Editing a minibinder against a Paceibacterota protein

The target is an endonuclease/exonuclease/phosphatase family protein from a Paceibacterota bacterium.

Target sequence: MKLISLNIEGNKHLDDKILSFFAKEKADVLCLQEVFAKDIQTICQSTGLDKYSFVSQAKVTKDNPHLPTNGLWGLCVFAKNLSKTRKHYYNGNANQIPEFFAYQDPNSMNRCLLTVEIELDGEVYQLGTTHFTWSGEGKVSNLQKEHFTQLKSFLADYPEIIFCGDLNTPRGGQIYDQLAKMYKDNIPSKIDTTIDKDIHKSGKDIRLVTDALFTSPNYQVKKVRVVGGVSDHKAVVAEIKKK

Starting binder: MLTEEEELKLLKERQDKALEALDNSDVEAFEEMFEDIRNEYNDLMDKYGSKEVKNLFKDFAKEVRKKLRKIMAEKEQ

Structure prediction before any mutation:
């Protein structure tokens, strides 16, 4: 099973970089963060991955200066065969979708572990993804520790899992390293960043691994690549088999 | 050693300076100030976690949104 995990930064790079990247890679599963609901059909049509599960983390406001569009925005998993969607909120809930304005508290939005089952070639893969609680400058925060306690509780219901996403917390930090004790960390040790300095609006050379791919022992991961030039984050691309 | 009240006053002063940049339509200067303000807010939330810290930033965000709407409306003229 070929998987991509990518924070796509809304619609900023979709038409000119991301759709062509997906067409080249031909992944079986996309685990995407910062997806506008209105772009889901375009992604399905362009990739042929016409099953999806979406979590609304926020409603991006019309007057947001950082994004050229607005509306429901959050997590989306795409595949050809996808079932048993579960949404585990460790902040907020499905019935209340907070507005998101660029200069408000980034932790006012919903935070969710989205889990699905992917069927491919007679095998069933248990997949989970999240866009974890934000903290400035790669520092661990008390809010992140609180949310991580809940996230660990949800993950405990899945003895077998492929867990990926934008964790907003770096390798070498307390939270990432606890996950690396629970699961195999599949990001190559030589990789020192998942942030694309050439696209990131700050222009800074941020050297943090915050986009992750963790697996339980029953999964084997091969051909892991961290690919730039597509978003303000780099894409994690991998081939995953059941052992 | 600063008290919570003294630290909130310092944060408020930085917020007011950033809002002044928006009053002058200087969005670039505001963006540079905002990053520091957000980082200080996170540090004070970790240190105190109080309603006063939370409300100070919430009120700031409301003023920022109001001033940015004004700037965008003036550019459409």
């Amino acid at each position: 099973m070929k998987l991509i995990s990518l924070n796509i930064e809304g619609n900023k790079h979709l038409d000119d970089k991301i759709l062509s990247f997906f067409a080249k890679e031909k992944a079986d599963v996309l685990c995407l963060q910062e997806v506008f609901a209105k772009d889901i059909q375009t992604i399905c049509q362009s990739t042929g991955l016409d099953k999806y599960s979406f979590v609304s983390q926020a409603k991006v406001t019309k007057d947001n200066p950082h994004l050229p569009t607005n509306g429901l925005w959050g997590l989306c998993v795409f595949a050809k065969n996808l079932s048993k969607t579960r949404k585990h909120y460790y902040n907020g809930n499905a019935n209340q979708i907070p507005e998101f304005f660029a200069y408000q508290d980034p932790n006012s939005m919903n935070r969710c572990l989205l889990t699905v089952e992917i069927e491919l070639d007679g095998e069933v893969y248990q997949l989970g993804t999240t866009h974890f609680t934000w903290s400035g400058e790669g520092k661990v925060s008390n809010l992140q520790k609180e949310h991580f306690t809940q996230l660990k509780s949800f993950l405990a219901d899945y003895p077998e899992i492929i867990f990926c996403g934008d964790l907003n917390t770096p390798r070498g930090g307390q939270i990432y390293d606890q996950l690396a004790k629970m699961y195999k960390d599949n990001i190559p040790s030589k990789i020192d960043t998942t942030i694309d300095k050439d696209i990131h609006k700050s222009g800074k050379d941020i050297r943090l691994v915050t986009d992750a791919l963790f697996t339980s022992p029953n999964y084997q991961v091969k051909k892991v690549r961290v690919v730039g030039g597509v978003s303000d984050h780099k894409a994690v691309v991998a081939e995953i088999k059941k052992k | 050693m600063l008290t919570e009240e003294e630290e909130l006053k310092l944060l408020k002063e930085r917020q007011d300076k950033a809002l002044e940049a928006l009053d002058n339509s200087d969005v670039e200067a505001f963006e540079e100030m905002f990053e520091d303000i957000r980082n200080e807010y996170n540090d004070l939330m970790d240190k105190y976690g109080s309603k006063e810290v939370k409300n100070l930033f919430k009120d700031f965000a409301k003023e920022v949104r109001k001033k940015l709407r004004k700037i965008m409306a003036e550019k459409e003229q």

Every structure and binding outcome here comes from computation, with nothing measured experimentally.

The first design makes two edits in the binder's second helix, F34Y and R38L. Phe34 rests against target Tyr103, and Arg38 against target Trp134. The design comes out ahead in the prediction and becomes the reference, with both edits kept. Tyr34 holds the ring contact and adds a hydrogen bond to the backbone of Tyr103, while Leu38 touches target Pro106 as well as Trp134. Either the added hydroxyl or the nonpolar fit between two rings could explain the gain.

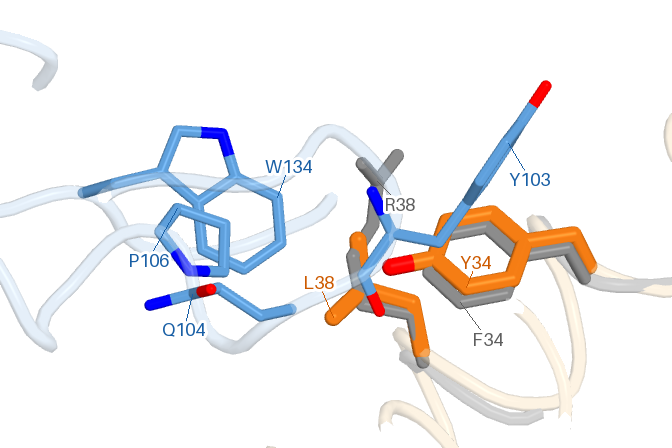
F34Y and R38L near target Tyr103, Pro106 and Trp134, with old side chains gray, new ones orange and target residues blue. Throughout, dashed lines are the polar contacts of just the one model drawn; the text goes by what most predictions agree on, which may be fewer bonds.

Next come L38F and D46E. Leu38 lies against target Pro106 and Trp134, and Asp46 touches target Ser141 and hydrogen-bonds to Asn142. The modelled interface deteriorates sharply. The binder can no longer be placed reliably, so there are no new contacts to read. A rigid ring may fit poorly at 38, or the longer acid may overshoot Asn142.

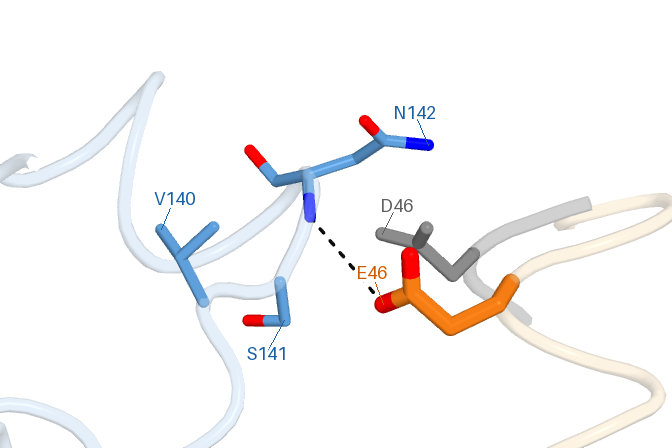
D46E beside target Val140, Ser141 and Asn142.

The following design combines E31D, Y34Q and, in the third helix, F57L. Glu31 and Tyr34 both touch and hydrogen-bond to target Tyr103, while Phe57 covers target Gln104 and Asp105. It underperforms in silico. Asp31 keeps only its hydrogen bond, Gln34 loses the backbone bond, and Leu57 reaches only Asp105. Giving up two aromatic rings probably costs more than small gains elsewhere return.

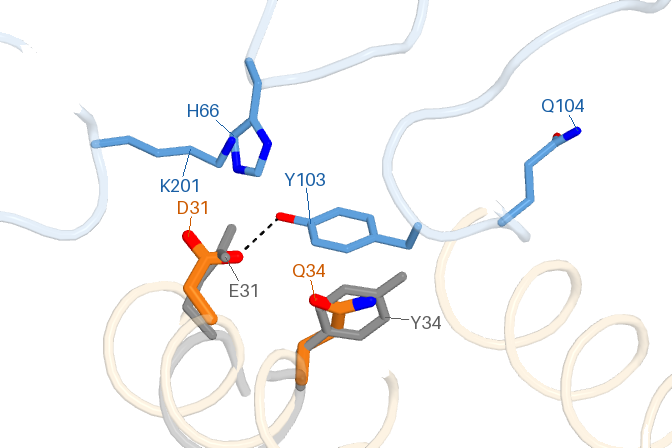
E31D and Y34Q near target His66, Tyr103, Gln104 and Lys201.

E35D, L38H and Y41F go in together. Glu35 forms a salt bridge with target Lys204, Leu38 contacts target Pro106 and Trp134, and Tyr41 hydrogen-bonds to target Asp105. This design comes out far behind in the prediction, with no dependable binding mode. Phenylalanine lacks the hydroxyl for that bond, aspartate has less reach, and histidine brings a polar ring to a nonpolar patch. Any of these could be responsible.

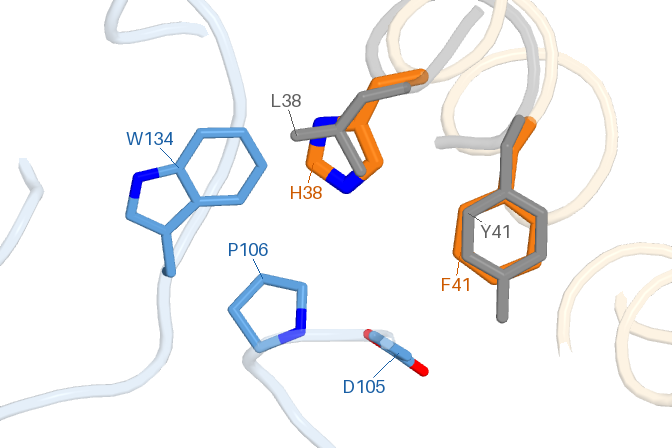
L38H and Y41F beside target Asp105, Pro106 and Trp134.

Another design pairs E31N with F57L, changing the glutamate beside target Tyr103 and the ring over target Gln104 and Asp105. The modelled interface deteriorates. Asn31 still hydrogen-bonds to Tyr103 but no longer lies against it, Leu57 again misses Gln104, and binder Arg65 loses a salt bridge to target Glu99. Both designs with F57L have fallen behind, which suggests that leucine covers too little of this loop, though it never appears alone.

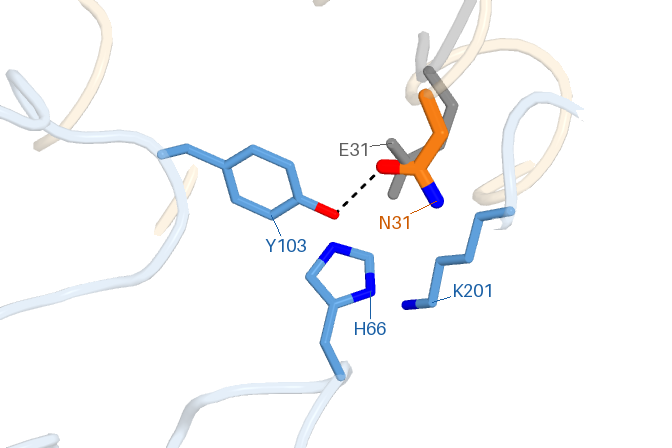
E31N near target His66, Tyr103 and Lys201.

M1G, E31D and M72Q are tried next. Neither methionine has a lasting contact with the target, while Glu31 touches and hydrogen-bonds to target Tyr103. The design outperforms the reference in silico and replaces it, carrying all three edits forward. Asp31 retains both Tyr103 contacts and adds a hydrogen bond to target His66 and a salt bridge with target Lys201. Binder Asn42 also gains a bond to target Ser135. Gly1 and Gln72 stay clear of the target, so the shorter acid is the likeliest contributor, although it is not isolated and also appeared in a losing design.

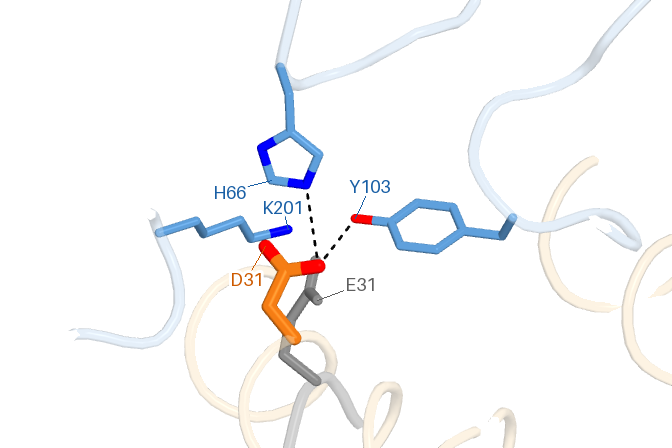
E31D among target His66, Tyr103 and Lys201.

Then come D31Y and R65K. Asp31 engages target His66, Tyr103 and Lys201, while Arg65, in the third helix, lies along target Thr61, Asp63 and Phe101 and forms a salt bridge with Asp63. The design underperforms badly in silico. Tyr31 merely touches Tyr103, and Lys65 loses both Thr61 and the salt bridge. Stripping polar interactions from two sites at once probably explains the size of the drop.

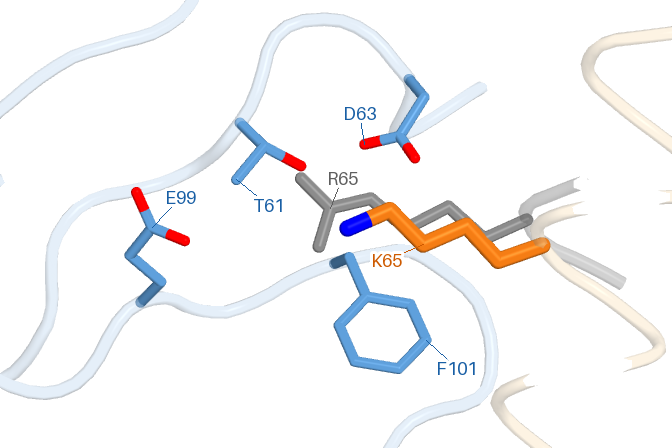
R65K near target Thr61, Asp63, Glu99 and Phe101.

D43R reverses a charge in the second helix, where Asp43 pairs with target Lys139 but also sits close to the like-charged target Glu137. It comes out behind in the prediction. Arg43 finds no stable partner, and binder Asn42 loses its bond to target Ser135. In this setting, relief from repulsion apparently does not make up for the lost interactions.

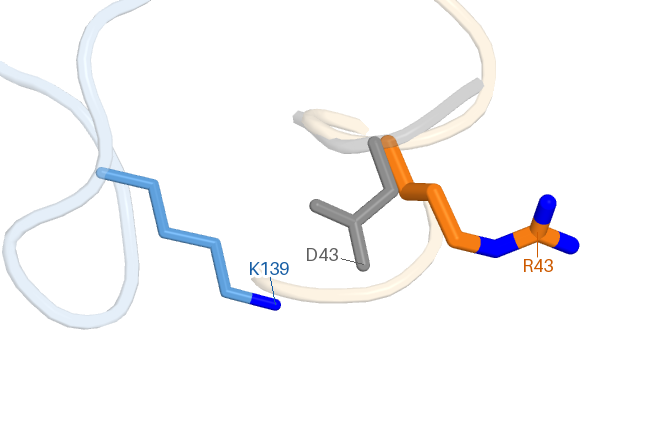
D43R beside target Lys139.

F30A removes a second-helix ring that leans on target Tyr103. The modelled interface deteriorates. Ala30 only grazes the tyrosine, and despite a couple of new contacts nearby, binder Phe57, Val64 and Arg65 lose touch with target Gln104, Phe101 and Thr61, respectively. Phe30 thus seems both to cradle Tyr103 and to help position the third helix.

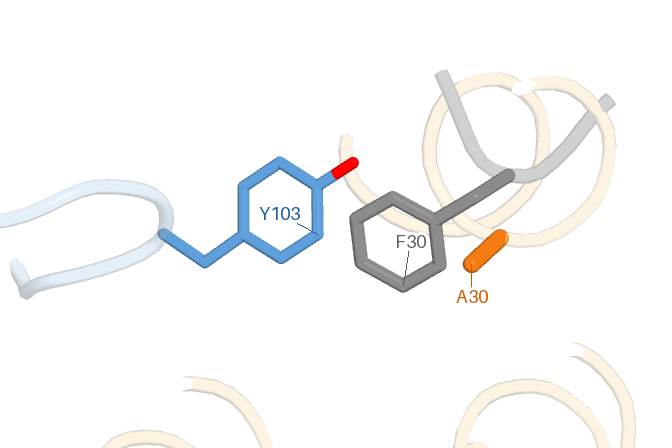
F30A beside target Tyr103.

The next design carries Y34V, N42I and R65K. Tyr34 bonds to the backbone of target Tyr103, Asn42 touches target Trp134 and bonds to Ser135, and Arg65 pairs with target Asp63. It underperforms in silico. All three replacements still touch the target, but both hydrogen bonds and the salt bridge disappear. Valine and isoleucine side chains cannot hydrogen-bond, and their nonpolar contact appears to be a poor substitute.

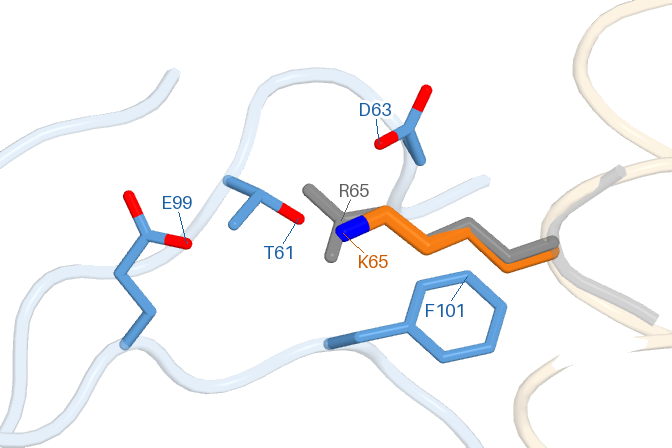
R65K with target Thr61, Asp63, Glu99 and Phe101.

L38W, F57K and R69N alter the leucine against target Pro106 and Trp134, the ring over target Gln104 and Asp105, and a third-helix arginine paired with target Asp63. The prediction puts this design far behind and yields no trustworthy placement. All three aromatic replacements at 38 have now coincided with this result. Rings may not fit where leucine or flexible arginine can, but other edits accompanied each one.

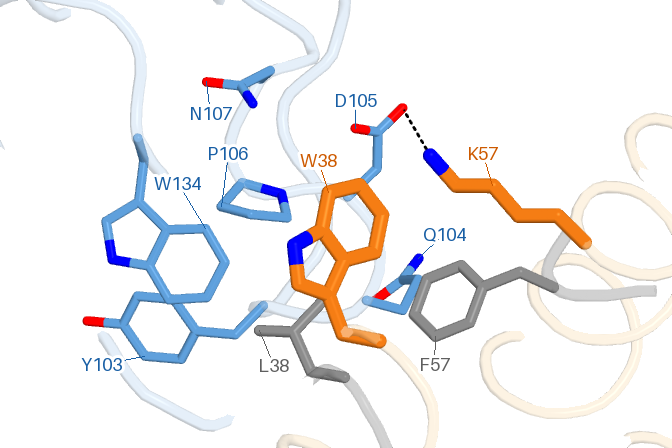
L38W and F57K near target Tyr103, Gln104, Asp105, Pro106 and Trp134.

L56V is paired with R65K. Leu56, in the third helix, makes no persistent target contact, whereas Arg65 spans target Thr61, Asp63 and Phe101. The modelled interface deteriorates. Val56 remains off the interface, and Lys65 touches only Phe101. Lysine has missed the Asp63 salt bridge every time, suggesting that arginine's reach and broad guanidinium group matter beyond its charge. An effect of valine on the helix cannot be excluded.

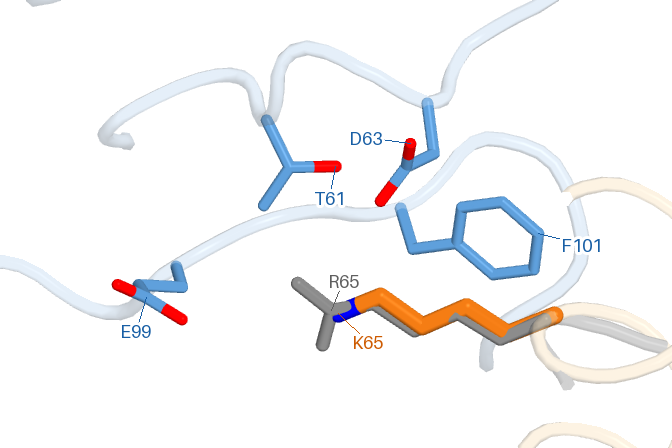
R65K alongside target Thr61, Asp63, Glu99 and Phe101.

Y34W, D43A and A61T follow. Tyr34 bonds to the backbone of target Tyr103, Asp43 pairs with target Lys139, and Ala61, in the third helix, only brushes target Phe101, Tyr103 and Gln104. The design comes out behind in the prediction. Trp34 touches Tyr103 and Gln104 without the backbone bond, which Thr61 now makes. Ala43 loses the salt bridge, and binder Asp31 and Asn42 each lose a hydrogen bond. The added bulk may disturb the fit around Tyr103.

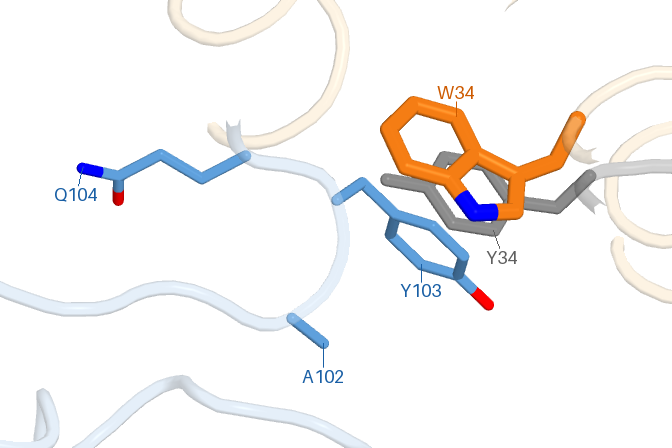
Y34W beside target Ala102, Tyr103 and Gln104.

Another design combines D31E, E35D and F57R. Asp31 and Glu35 form salt bridges with target Lys201 and Lys204, respectively, and Phe57 covers target Gln104 and Asp105. The modelled interface deteriorates severely. Both salt bridges vanish, Arg57 only skims the loop, and binder Leu38, Tyr41 and Asn42 each lose a contact. The length of each acid may matter, although the missing ring could account for much of the loss.

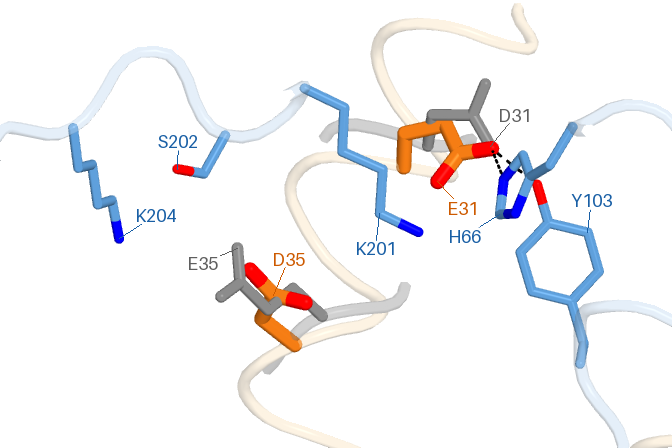
D31E and E35D near target His66, Tyr103, Lys201 and Lys204.

N42S shortens the second-helix residue that touches target Trp134 and hydrogen-bonds to Ser135. This design outperforms in silico and becomes the reference. Ser42 keeps the Trp134 contact and bonds to the backbone of target Gly136 instead. A small hydroxyl side chain probably fits this loop more closely, and with only one edit the gain can be assigned to serine.

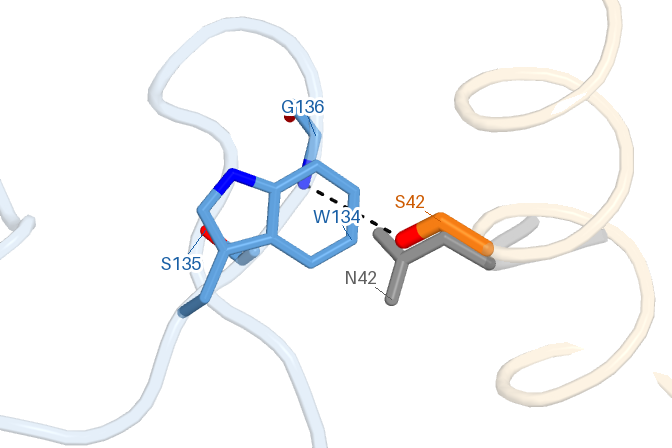
N42S beside target Trp134, Ser135 and Gly136.

D43R returns, now alongside Ser42, again replacing the aspartate paired with target Lys139 and close to Glu137. It comes out about level in the prediction, and the reference stays. Arg43 still has no steady partner, while binder Arg65 regains its salt bridge to target Glu99. The earlier penalty may have involved the Asn42 hydrogen bond, so the value of Asp43 seems to depend on its neighbors.

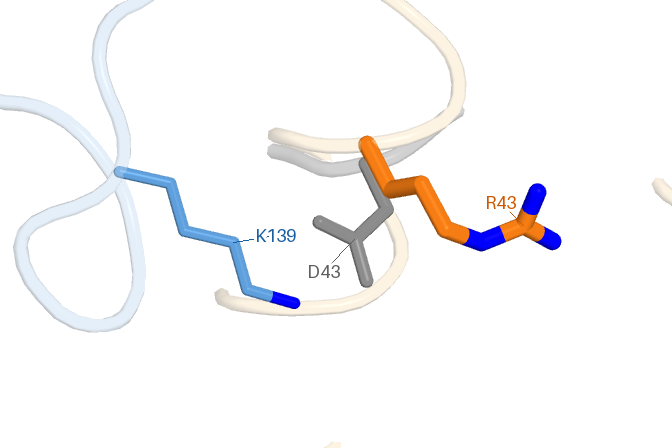
D43R near target Lys139.

E20A changes a first-helix glutamate that makes no regular contact with the target. The modelled interface is essentially unchanged, and the edit is not kept. Ala20 is also away from the target, which likely explains the indifference.

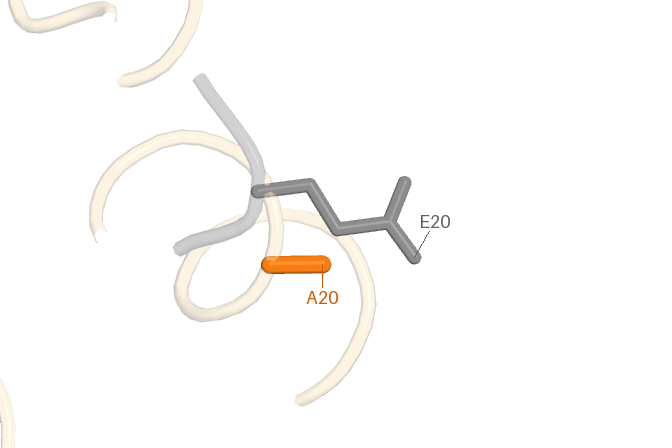
E20A, with no target residue close enough to be drawn.

The best design overall is the reference established by N42S, which carries M1G, E31D, F34Y, R38L, N42S and M72Q. It comes out far ahead of the starting binder in the prediction, and its interface is modelled with confidence.

Final binder: GLTEEEELKLLKERQDKALEALDNSDVEAFDEMYEDILNEYSDLMDKYGSKEVKNLFKDFAKEVRKKLRKIQAEKEQ

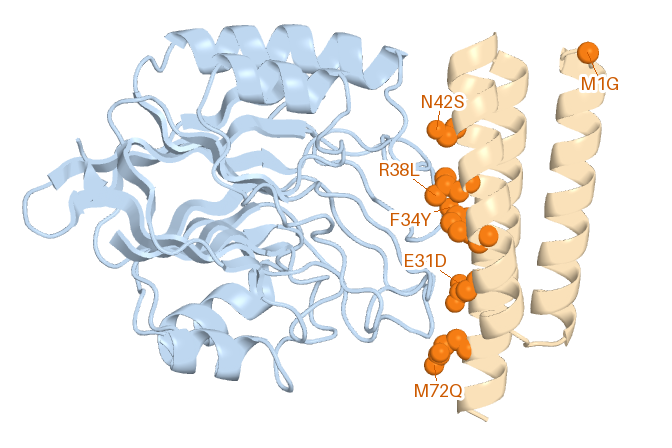
The whole final complex, with the target pale blue, the binder pale orange and side chains that differ from the start as orange spheres.

The predictions favor a binder that surrounds target Tyr103. Phe30 supplies a ring, Tyr34 a ring and a backbone hydrogen bond, and Val64 and Leu68 nonpolar contacts that extend to target Phe101. Asp31 adds a hydrogen bond to Tyr103, though its links to target His66 and Lys201 do not persist in the final model. Nearby, the models prefer Phe57 over target Gln104 and Asp105, leucine at 38 against target Pro106 and Trp134, and a small serine at 42 to reach the target Gly136 backbone.

Around this core, the favored design keeps Arg65 and Arg69 for target Asp63, Glu35 for target Lys204, Tyr41 for target Asp105 and Asp46 for target Asn142. Asp43 pairs with target Lys139 but seems less essential. The predictions discourage alanine at 30, rings at 38, lysine at 65, a shorter acid at 35, and moving away from Tyr34 or Phe57. Of these warnings, only the one at 30 rests on an edit tested alone.